# Substitutions in a minibinder against a rubrerythrin-domain protein

The target is a rubrerythrin diiron-binding domain-containing protein from a Desulfurococcaceae archaeon.

Target sequence: MDDVSILEEILVCSERFERLVSGFYNALSKMVGDQLLRVIFKWISAESLNHAELMKGLLSFLKLPYAEVDCSFVIGEPWVTINLLMKTLEAGSINTETLKKILSDLRRLESLASEETYGKLLYPAVSGLLREVGGGLRTQKELEAISAVLREVSLEEEYHEKLVNLINELI

Starting binder: SDEEVRAAAAKMTIDQLERGVFWSAFHVYGYRLLLREVEDEMRESGSTPELEEKKARYIARIEKYKRLVSIYSDFLEAKKAAAQ

Predicted structure:
Amino acid sequence: MDDVSILEEILVCSERFERLVSGFYNALSKMVGDQLLRVIFKWISAESLNHAELMKGLLSFLKLPYAEVDCSFVIGEPWVTINLLMKTLEAGSINTETLKKILSDLRRLESLASEETYGKLLYPAVSGLLREVGGGLRTQKELEAISAVLREVSLEEEYHEKLVNLINELI
Amino acid sequence: SDEEVRAAAAKMTIDQLERGVFWSAFHVYGYRLLLREVEDEMRESGSTPELEEKKARYIARIEKYKRLVSIYSDFLEAKKAAAQ
């Protein structure tokens, strides 16, 4: 695969993944009774949606096509996890036992997203690819700004992991 | 499961299989880097239950993605031969 195709697939699949995560937290927020949990889940949902819109905006800004991509290849383990979590909500009811299972899986999802997939694999690869091929796409200053924004997204995912860990301690 | 992966791979185009091989290999390489970081931290700061859990997890993922590289490569070679 060439470097532009790799960059495109990471951004497309990061957008799709963040949109799935946003949808999951939004649905979960409507199914829990505890008001603090609803507030936290809605907040994480809103931040994940902002990340999805950012990836979509970067594709447009870099003039990259929104290609058909199998994101299970690109994202890997977090893609499997979020789809299993969505199936859990389709079962309908959430009792305390089901909520504990969901929170355990969410802790793992946020760890996968923040420390393993985005923070240490995909976003560093995007930054490297921008330096190698980005001169044909945009100016060096613009590429540095994109890299800085992706680093900020990674930091926000770390805070999401910390928030889920705190929720797990409360219950 | 490996059975589900093989069933899906059998339906893939050459292009899809090539992407499957590439991204599976990418994750092998990526998890090897992550594993080395954990091993370095264990050496420098001593082992903890968290570090042991990360190490075991990354080893398992390396093995999983190596199996995926093998599966997708086998189907890719077969499909290229049939297109001859």

All structures and effects on binding described here are computer predictions, not measurements.

## Arg19→Glu, His27→Met, Tyr58→Trp, Arg61→Asn

The starting binder is the reference, the design each mutant builds on and is compared with. Its Arg19 contacts target Glu9 and Phe73, His27 hydrogen-bonds to the target backbone at Phe73 and Val74, Tyr58 touches target Glu116, and Arg61 meets target Glu77 and Glu116. Would these substitutions be a gain or a loss for binding?

Prediction: A large loss. The mutant cannot be placed reliably on the target, so its contacts offer no explanation.

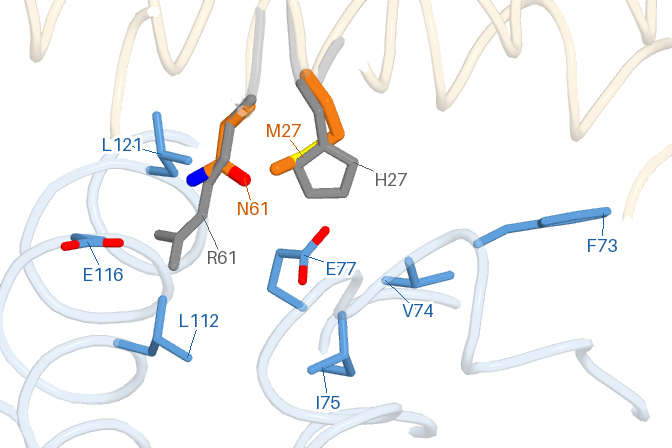
His27→Met and Arg61→Asn overlaid on the reference pose near target Phe73, Val74, Glu77 and Glu116, with old side chains gray, new ones orange and target residues blue. Only one of the repeated predictions is pictured each time, with dashes for its possible hydrogen bonds; the text goes by what most predictions agree on, which may be fewer bonds.

## Gln16→Leu, Phe22→Arg, Glu37→Pro, Arg61→Val

Gln16 grazes target Phe73, and Phe22 rests on target Met1 and Ile6. Glu37 and Arg61 form salt bridges with target Lys120 and Glu116, respectively. Would ordering this mutant give me a better binder?

Prediction: No, a worse binder. Both bridges vanish, Arg22 keeps only target Met1, and Leu16 remains marginal. Proline, which lacks a backbone hydrogen-bond donor, may also disturb the binder's second helix.

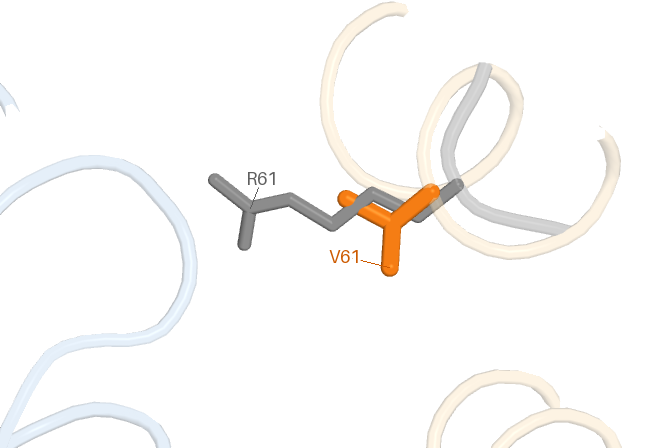
Arg61→Val, with the reference overlaid on the mutant's pose.

## Tyr31→His, Arg57→Ala, Tyr65→Arg

Tyr31 lies against target Glu116, with which Arg57 forms a salt bridge. Tyr65 skims target Gly76 and Glu77. How do these substitutions alter the interaction?

Prediction: They leave it essentially unaltered, and the reference stays. Ala57 loses contact, while His31 hydrogen-bonds to target Glu116 and Arg65 pairs with target Glu77. The lost bridge may be dispensable or compensated.

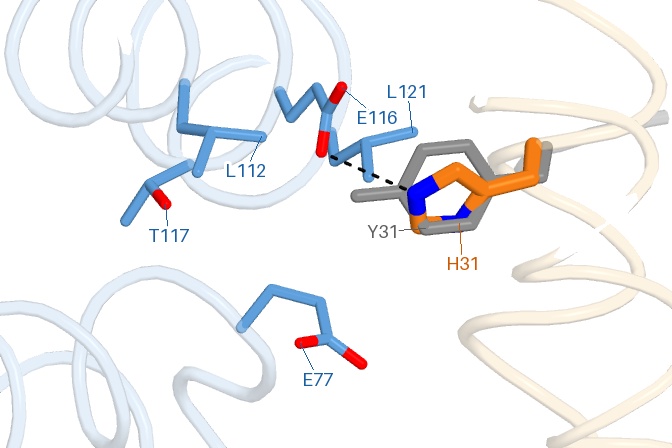
Tyr31→His near target Glu77, Glu116 and Leu121.

## Phe22→Trp, His27→Glu, Arg61→Glu, Tyr65→Phe

Phe22 covers target Met1 and Ile6, His27 bonds to the target backbone, Arg61 meets target Glu77 and Glu116, and Tyr65 makes only glancing contact. Would this set be a gain or a loss?

Prediction: A large loss. No dependable binding position emerges. Plausibly, Glu27 cannot donate the hydrogen bonds histidine could, and Glu61 repels the target's glutamates, but neither is tested alone.

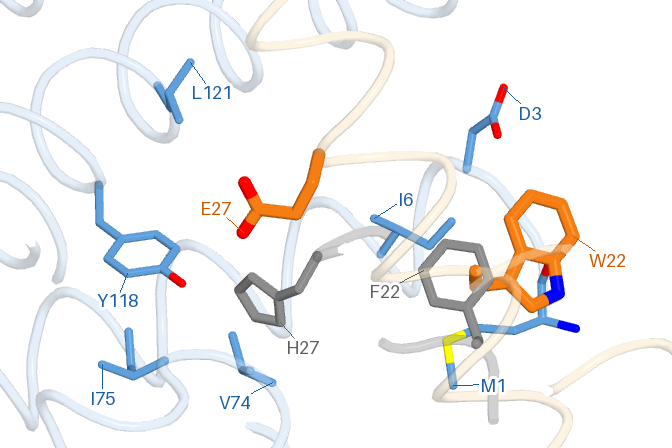
Phe22→Trp and His27→Glu near target Met1, Ile6, Val74 and Leu121.

## Gly30→Leu, Arg57→Tyr, Tyr72→Arg

Gly30 scarcely reaches target Leu121, Arg57 pairs with target Glu116, and Tyr72 leans on target Phe73. Would ordering this mutant improve on the reference?

Prediction: No, it is an equivalent binder. Leu30 settles against target Leu121 and Ala125, and Arg72 retains target Phe73. However, Tyr57 only brushes target Glu116, and His27 loses its bond to target Phe73. The changes may cancel.

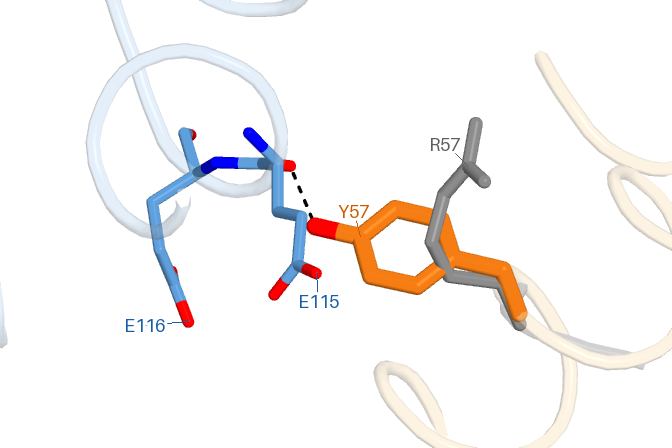
Arg57→Tyr near target Glu115 and Glu116, with the reference overlaid on the mutant's pose.

## Trp23→Tyr, Leu34→Asp, Tyr58→Asn

Trp23 nestles among target Met1, Ile6, Ile10, Phe73 and Val74 and hydrogen-bonds to target Glu9. Leu34 touches target Glu116 and Lys120, and Tyr58 also touches that glutamate. What happens to the interaction?

Prediction: It is greatly diminished. The binder shifts, Tyr23 keeps the hydrogen bond but loses target Ile6 and Ile10, Asp34 sits near target Glu116, and Asn58 loses contact. Poorer hydrophobic packing and charge repulsion probably both contribute.

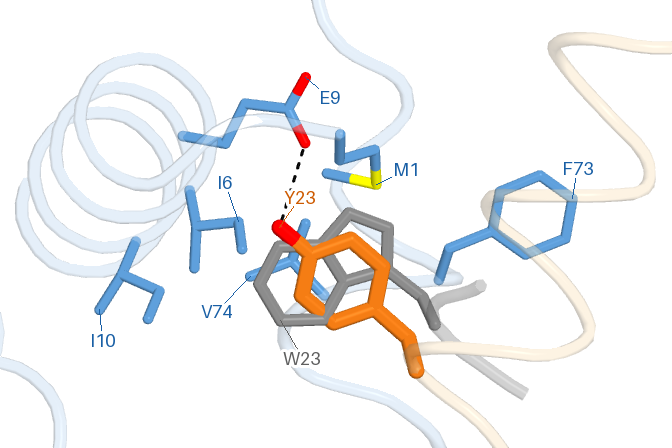
Trp23→Tyr among target Met1, Ile6, Glu9, Ile10, Phe73 and Val74.

## Phe22→Met, Arg57→Phe, Arg61→Gln

Phe22 sits on target Met1 and Ile6, while both arginines bridge to target Glu116. Would replacing them be a gain or a loss?

Prediction: Neither one. Met22 keeps target Met1, Phe57 finds target Leu112, and Gln61 hardly engages. Binder Phe26 picks up target Ile6 and Ile10, so new nonpolar contacts may offset the missing salt bridges.

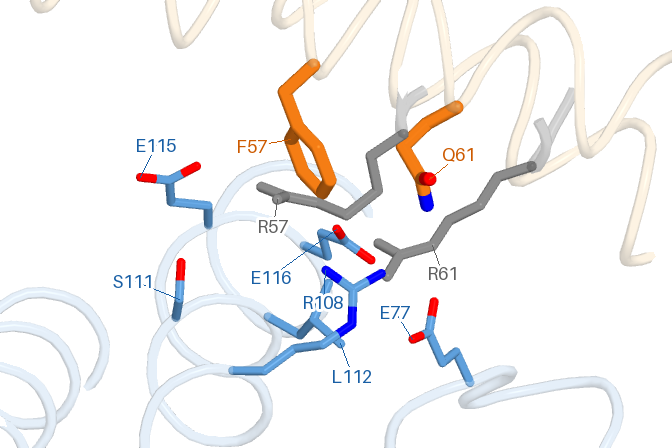
Arg61→Gln and Arg57→Phe near target Glu77, Leu112 and Glu116.

## Trp23→Leu, Arg57→Tyr, Tyr65→Lys

Trp23 occupies the hydrophobic patch around target Ile6 and Phe73, Arg57 pairs with target Glu116, and Tyr65 grazes target Glu77. Would ordering this mutant give me a better binder?

Prediction: No, a much worse binder, with no trustworthy placement. Tyr57 was tolerated earlier, so suspicion falls on Leu23, which lacks tryptophan's broad ring and hydrogen-bond donor. Lys65 could also contribute.

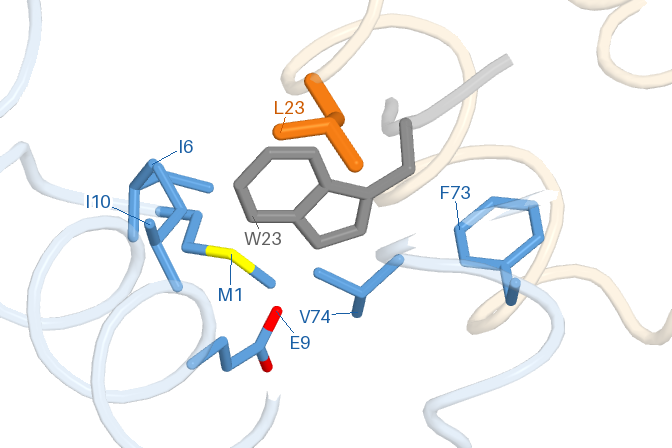
Trp23→Leu near target Ile6, Glu9, Ile10 and Phe73.

## Gln16→Met, Tyr31→Phe, Arg57→Leu

Gln16 lightly touches target Phe73, while Tyr31 and Arg57 engage target Glu116. How does the interaction respond?

Prediction: It is about the same. Met16 stays marginal, Phe31 loses contact, and Leu57 rests on target Leu112. Binder Lys54 takes over pairing with target Glu116 from the arginines, suggesting that this acidic patch accepts different partners.

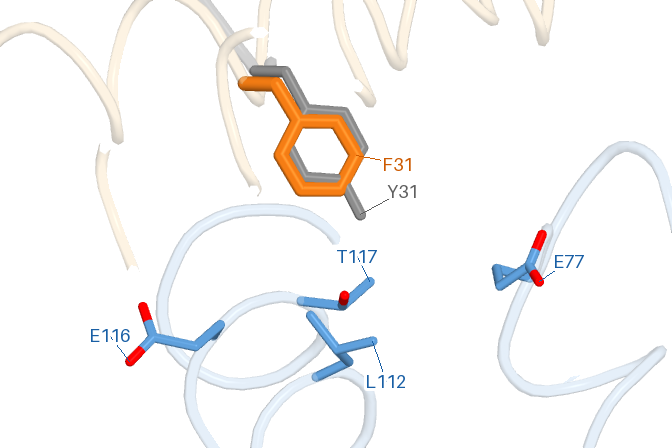
Tyr31→Phe near target Glu77, Leu112 and Glu116.

## Gln16→Lys, His27→Pro, Arg57→Met, Lys64→Gln

Gln16 skims target Phe73, and His27 bonds to the target backbone. Arg57 and Lys64 pair with target Glu116 and Glu77, respectively. Would these substitutions be a gain or a loss?

Prediction: A loss, although Lys16 gains a salt bridge to target Asp70. Met57 and Gln64 make only faint contact. Pro27 touches target Leu121 but gives up the backbone bonds and may bend its helix, making it a likely contributor.

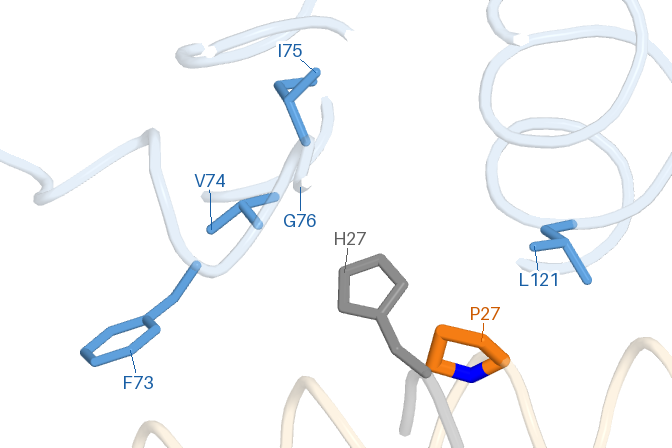
His27→Pro near target Phe73, Val74 and Leu121.

## Arg19→Asp, Tyr58→Ala, Lys64→Phe

Arg19 pairs with target Glu9 and lies on target Phe73. Tyr58 touches target Glu116, and Lys64 bridges to target Glu77. Would ordering this mutant get me a better binder?

Prediction: No, an equivalent one. Ala58 and Phe64 lose contact, while Asp19 retains target Phe73 but brings negative charge close to target Glu9. The contacts do not explain this tolerance; perhaps the original side chains contribute little.

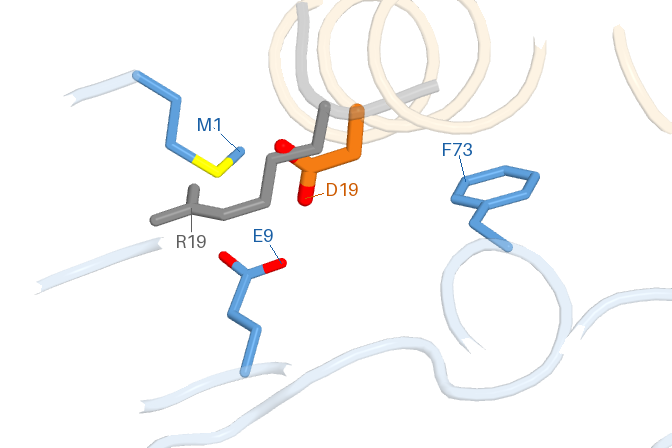
Arg19→Asp near target Met1, Glu9 and Phe73.

## Phe22→Tyr, Phe26→Ile, His27→Lys, Arg61→Lys

Phe22 meets target Met1 and Ile6, and Phe26 covers target Leu121, Leu122 and Ala125. His27 bonds to the target backbone, and Arg61 bridges to target Glu116. How do these substitutions alter the interaction?

Prediction: It is diminished. Tyr22, Lys27 and Lys61 preserve those contacts, but Ile26 only brushes target Leu122 and Leu129. Losing the aromatic ring there is a plausible cause, though it is not isolated.

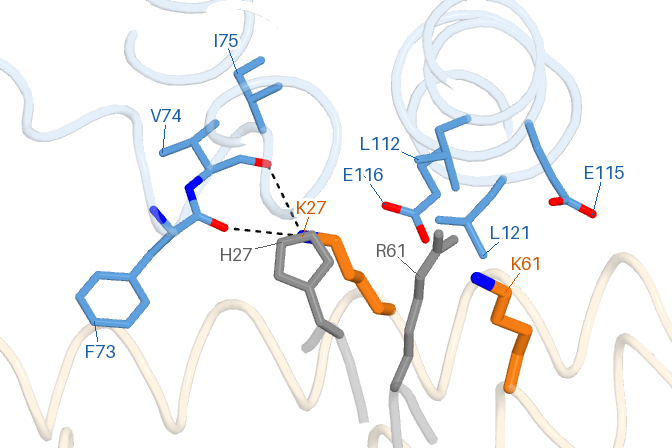
His27→Lys and Arg61→Lys near target Phe73, Val74 and Glu116.

## Ser24→Asn, Met42→Ile, Glu53→Ala, Arg57→His

Ser24, Met42 and Glu53 have no lasting contact with the target, while Arg57 pairs with target Glu116. Would this set be a gain or a loss?

Prediction: A gain, and this mutant becomes the reference. His57 and binder Tyr31 both hydrogen-bond to target Glu115, Asn24 grazes target Phe73, and Ile42 and Ala53 stay out of contact. The new hydrogen bonds may help, but no single substitution can be credited, and all four carry forward.

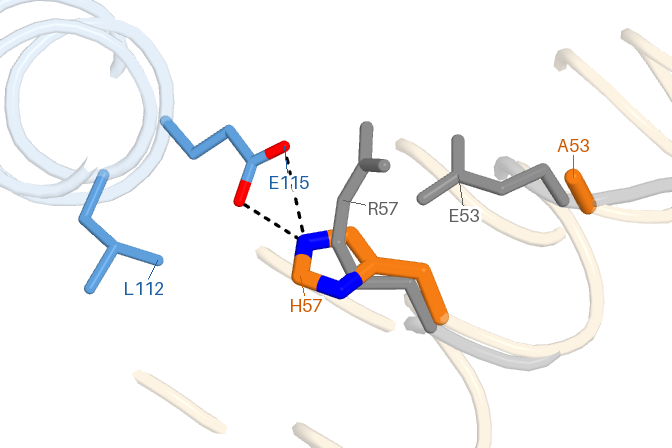
Arg57→His and Glu53→Ala near target Leu112 and Glu115, with the earlier binder overlaid on the mutant's pose.

## Met12→Val, Phe22→Ile, Tyr29→Trp, Leu33→Val

In the new reference, loop residue Met12 touches target Phe73, Phe22 covers target Met1 and Ile6, and Tyr29 and Leu33 lie against target Tyr123. Would ordering this mutant give me a better binder?

Prediction: No, a far worse binder. Its position is too uncertain to read contacts from. Valine and isoleucine branch close to the backbone, so they may reach less far or weaken the second helix, while Trp29 may crowd the target.

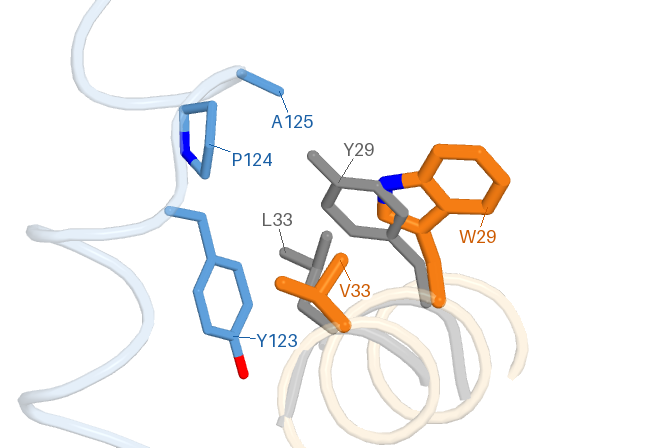
Tyr29→Trp and Leu33→Val overlaid on the reference pose near target Tyr123, Pro124 and Ala125.

## Ala7→Arg, Val21→Ile, His27→Arg

Ala7 and Val21 make no consistent contact, and His27 now bonds to the target backbone only at Phe73. How does the interaction change?

Prediction: It is enhanced, and this mutant becomes the reference. Arg27 hydrogen-bonds to the backbone of target Phe73 and Val74 and lies against target Leu121, while binder Phe26 regains target Leu122 and Ala125. Arginine's reach and multiple donors probably suit this site. Arg7 and Ile21 remain out of contact but could help indirectly.

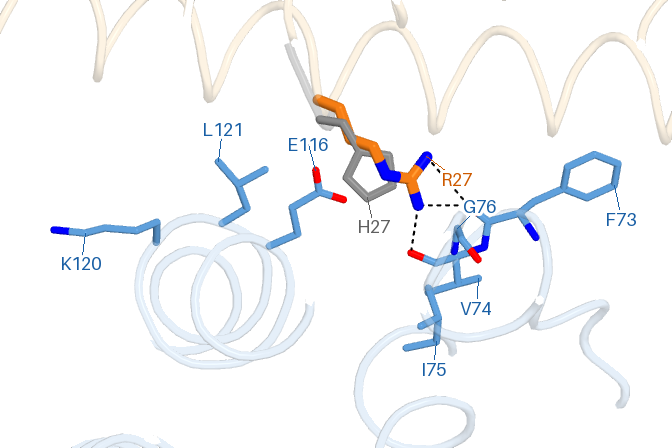
His27→Arg near target Phe73, Val74 and Leu121.

## What does this target want from a binder?

The best design carries Ala7→Arg, Val21→Ile, Ser24→Asn, His27→Arg, Met42→Ile, Glu53→Ala and Arg57→His. It is predicted to bind far better than the start, with a confidently modelled interface.

Final binder: SDEEVRRAAAKMTIDQLERGIFWNAFRVYGYRLLLREVEDEIRESGSTPELEAKKAHYIARIEKYKRLVSIYSDFLEAKKAAAQ

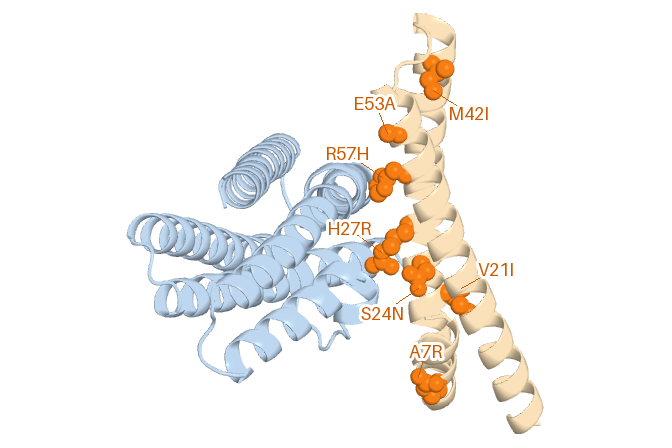
The final complex, with the target pale blue, the binder pale orange and substituted side chains as orange spheres.

The predictions favor a second helix that lays large aromatic side chains on the target's hydrophobic surface: Trp23 around target Ile6, Ile10, Phe73 and Val74, and Phe26 on target Leu121, Leu122 and Ala125. Phe22 extends this patch, with methionine tolerated in one mutant. Position 27 appears to want a hydrogen-bond donor for the target backbone, preferably arginine.

Beside target Glu77, Glu115 and Glu116, the favored design offers donors and positive charge through Tyr31, His57, Arg61 and Tyr65. Individual salt bridges seem negotiable, and position 57 accepts varied side chains.

The predictions argue against shrinking binder residues 23 or 26, putting proline in the second helix, or placing acidic residues at 27, 34 or 61. Because every mutant combines substitutions, these preferences remain inferences.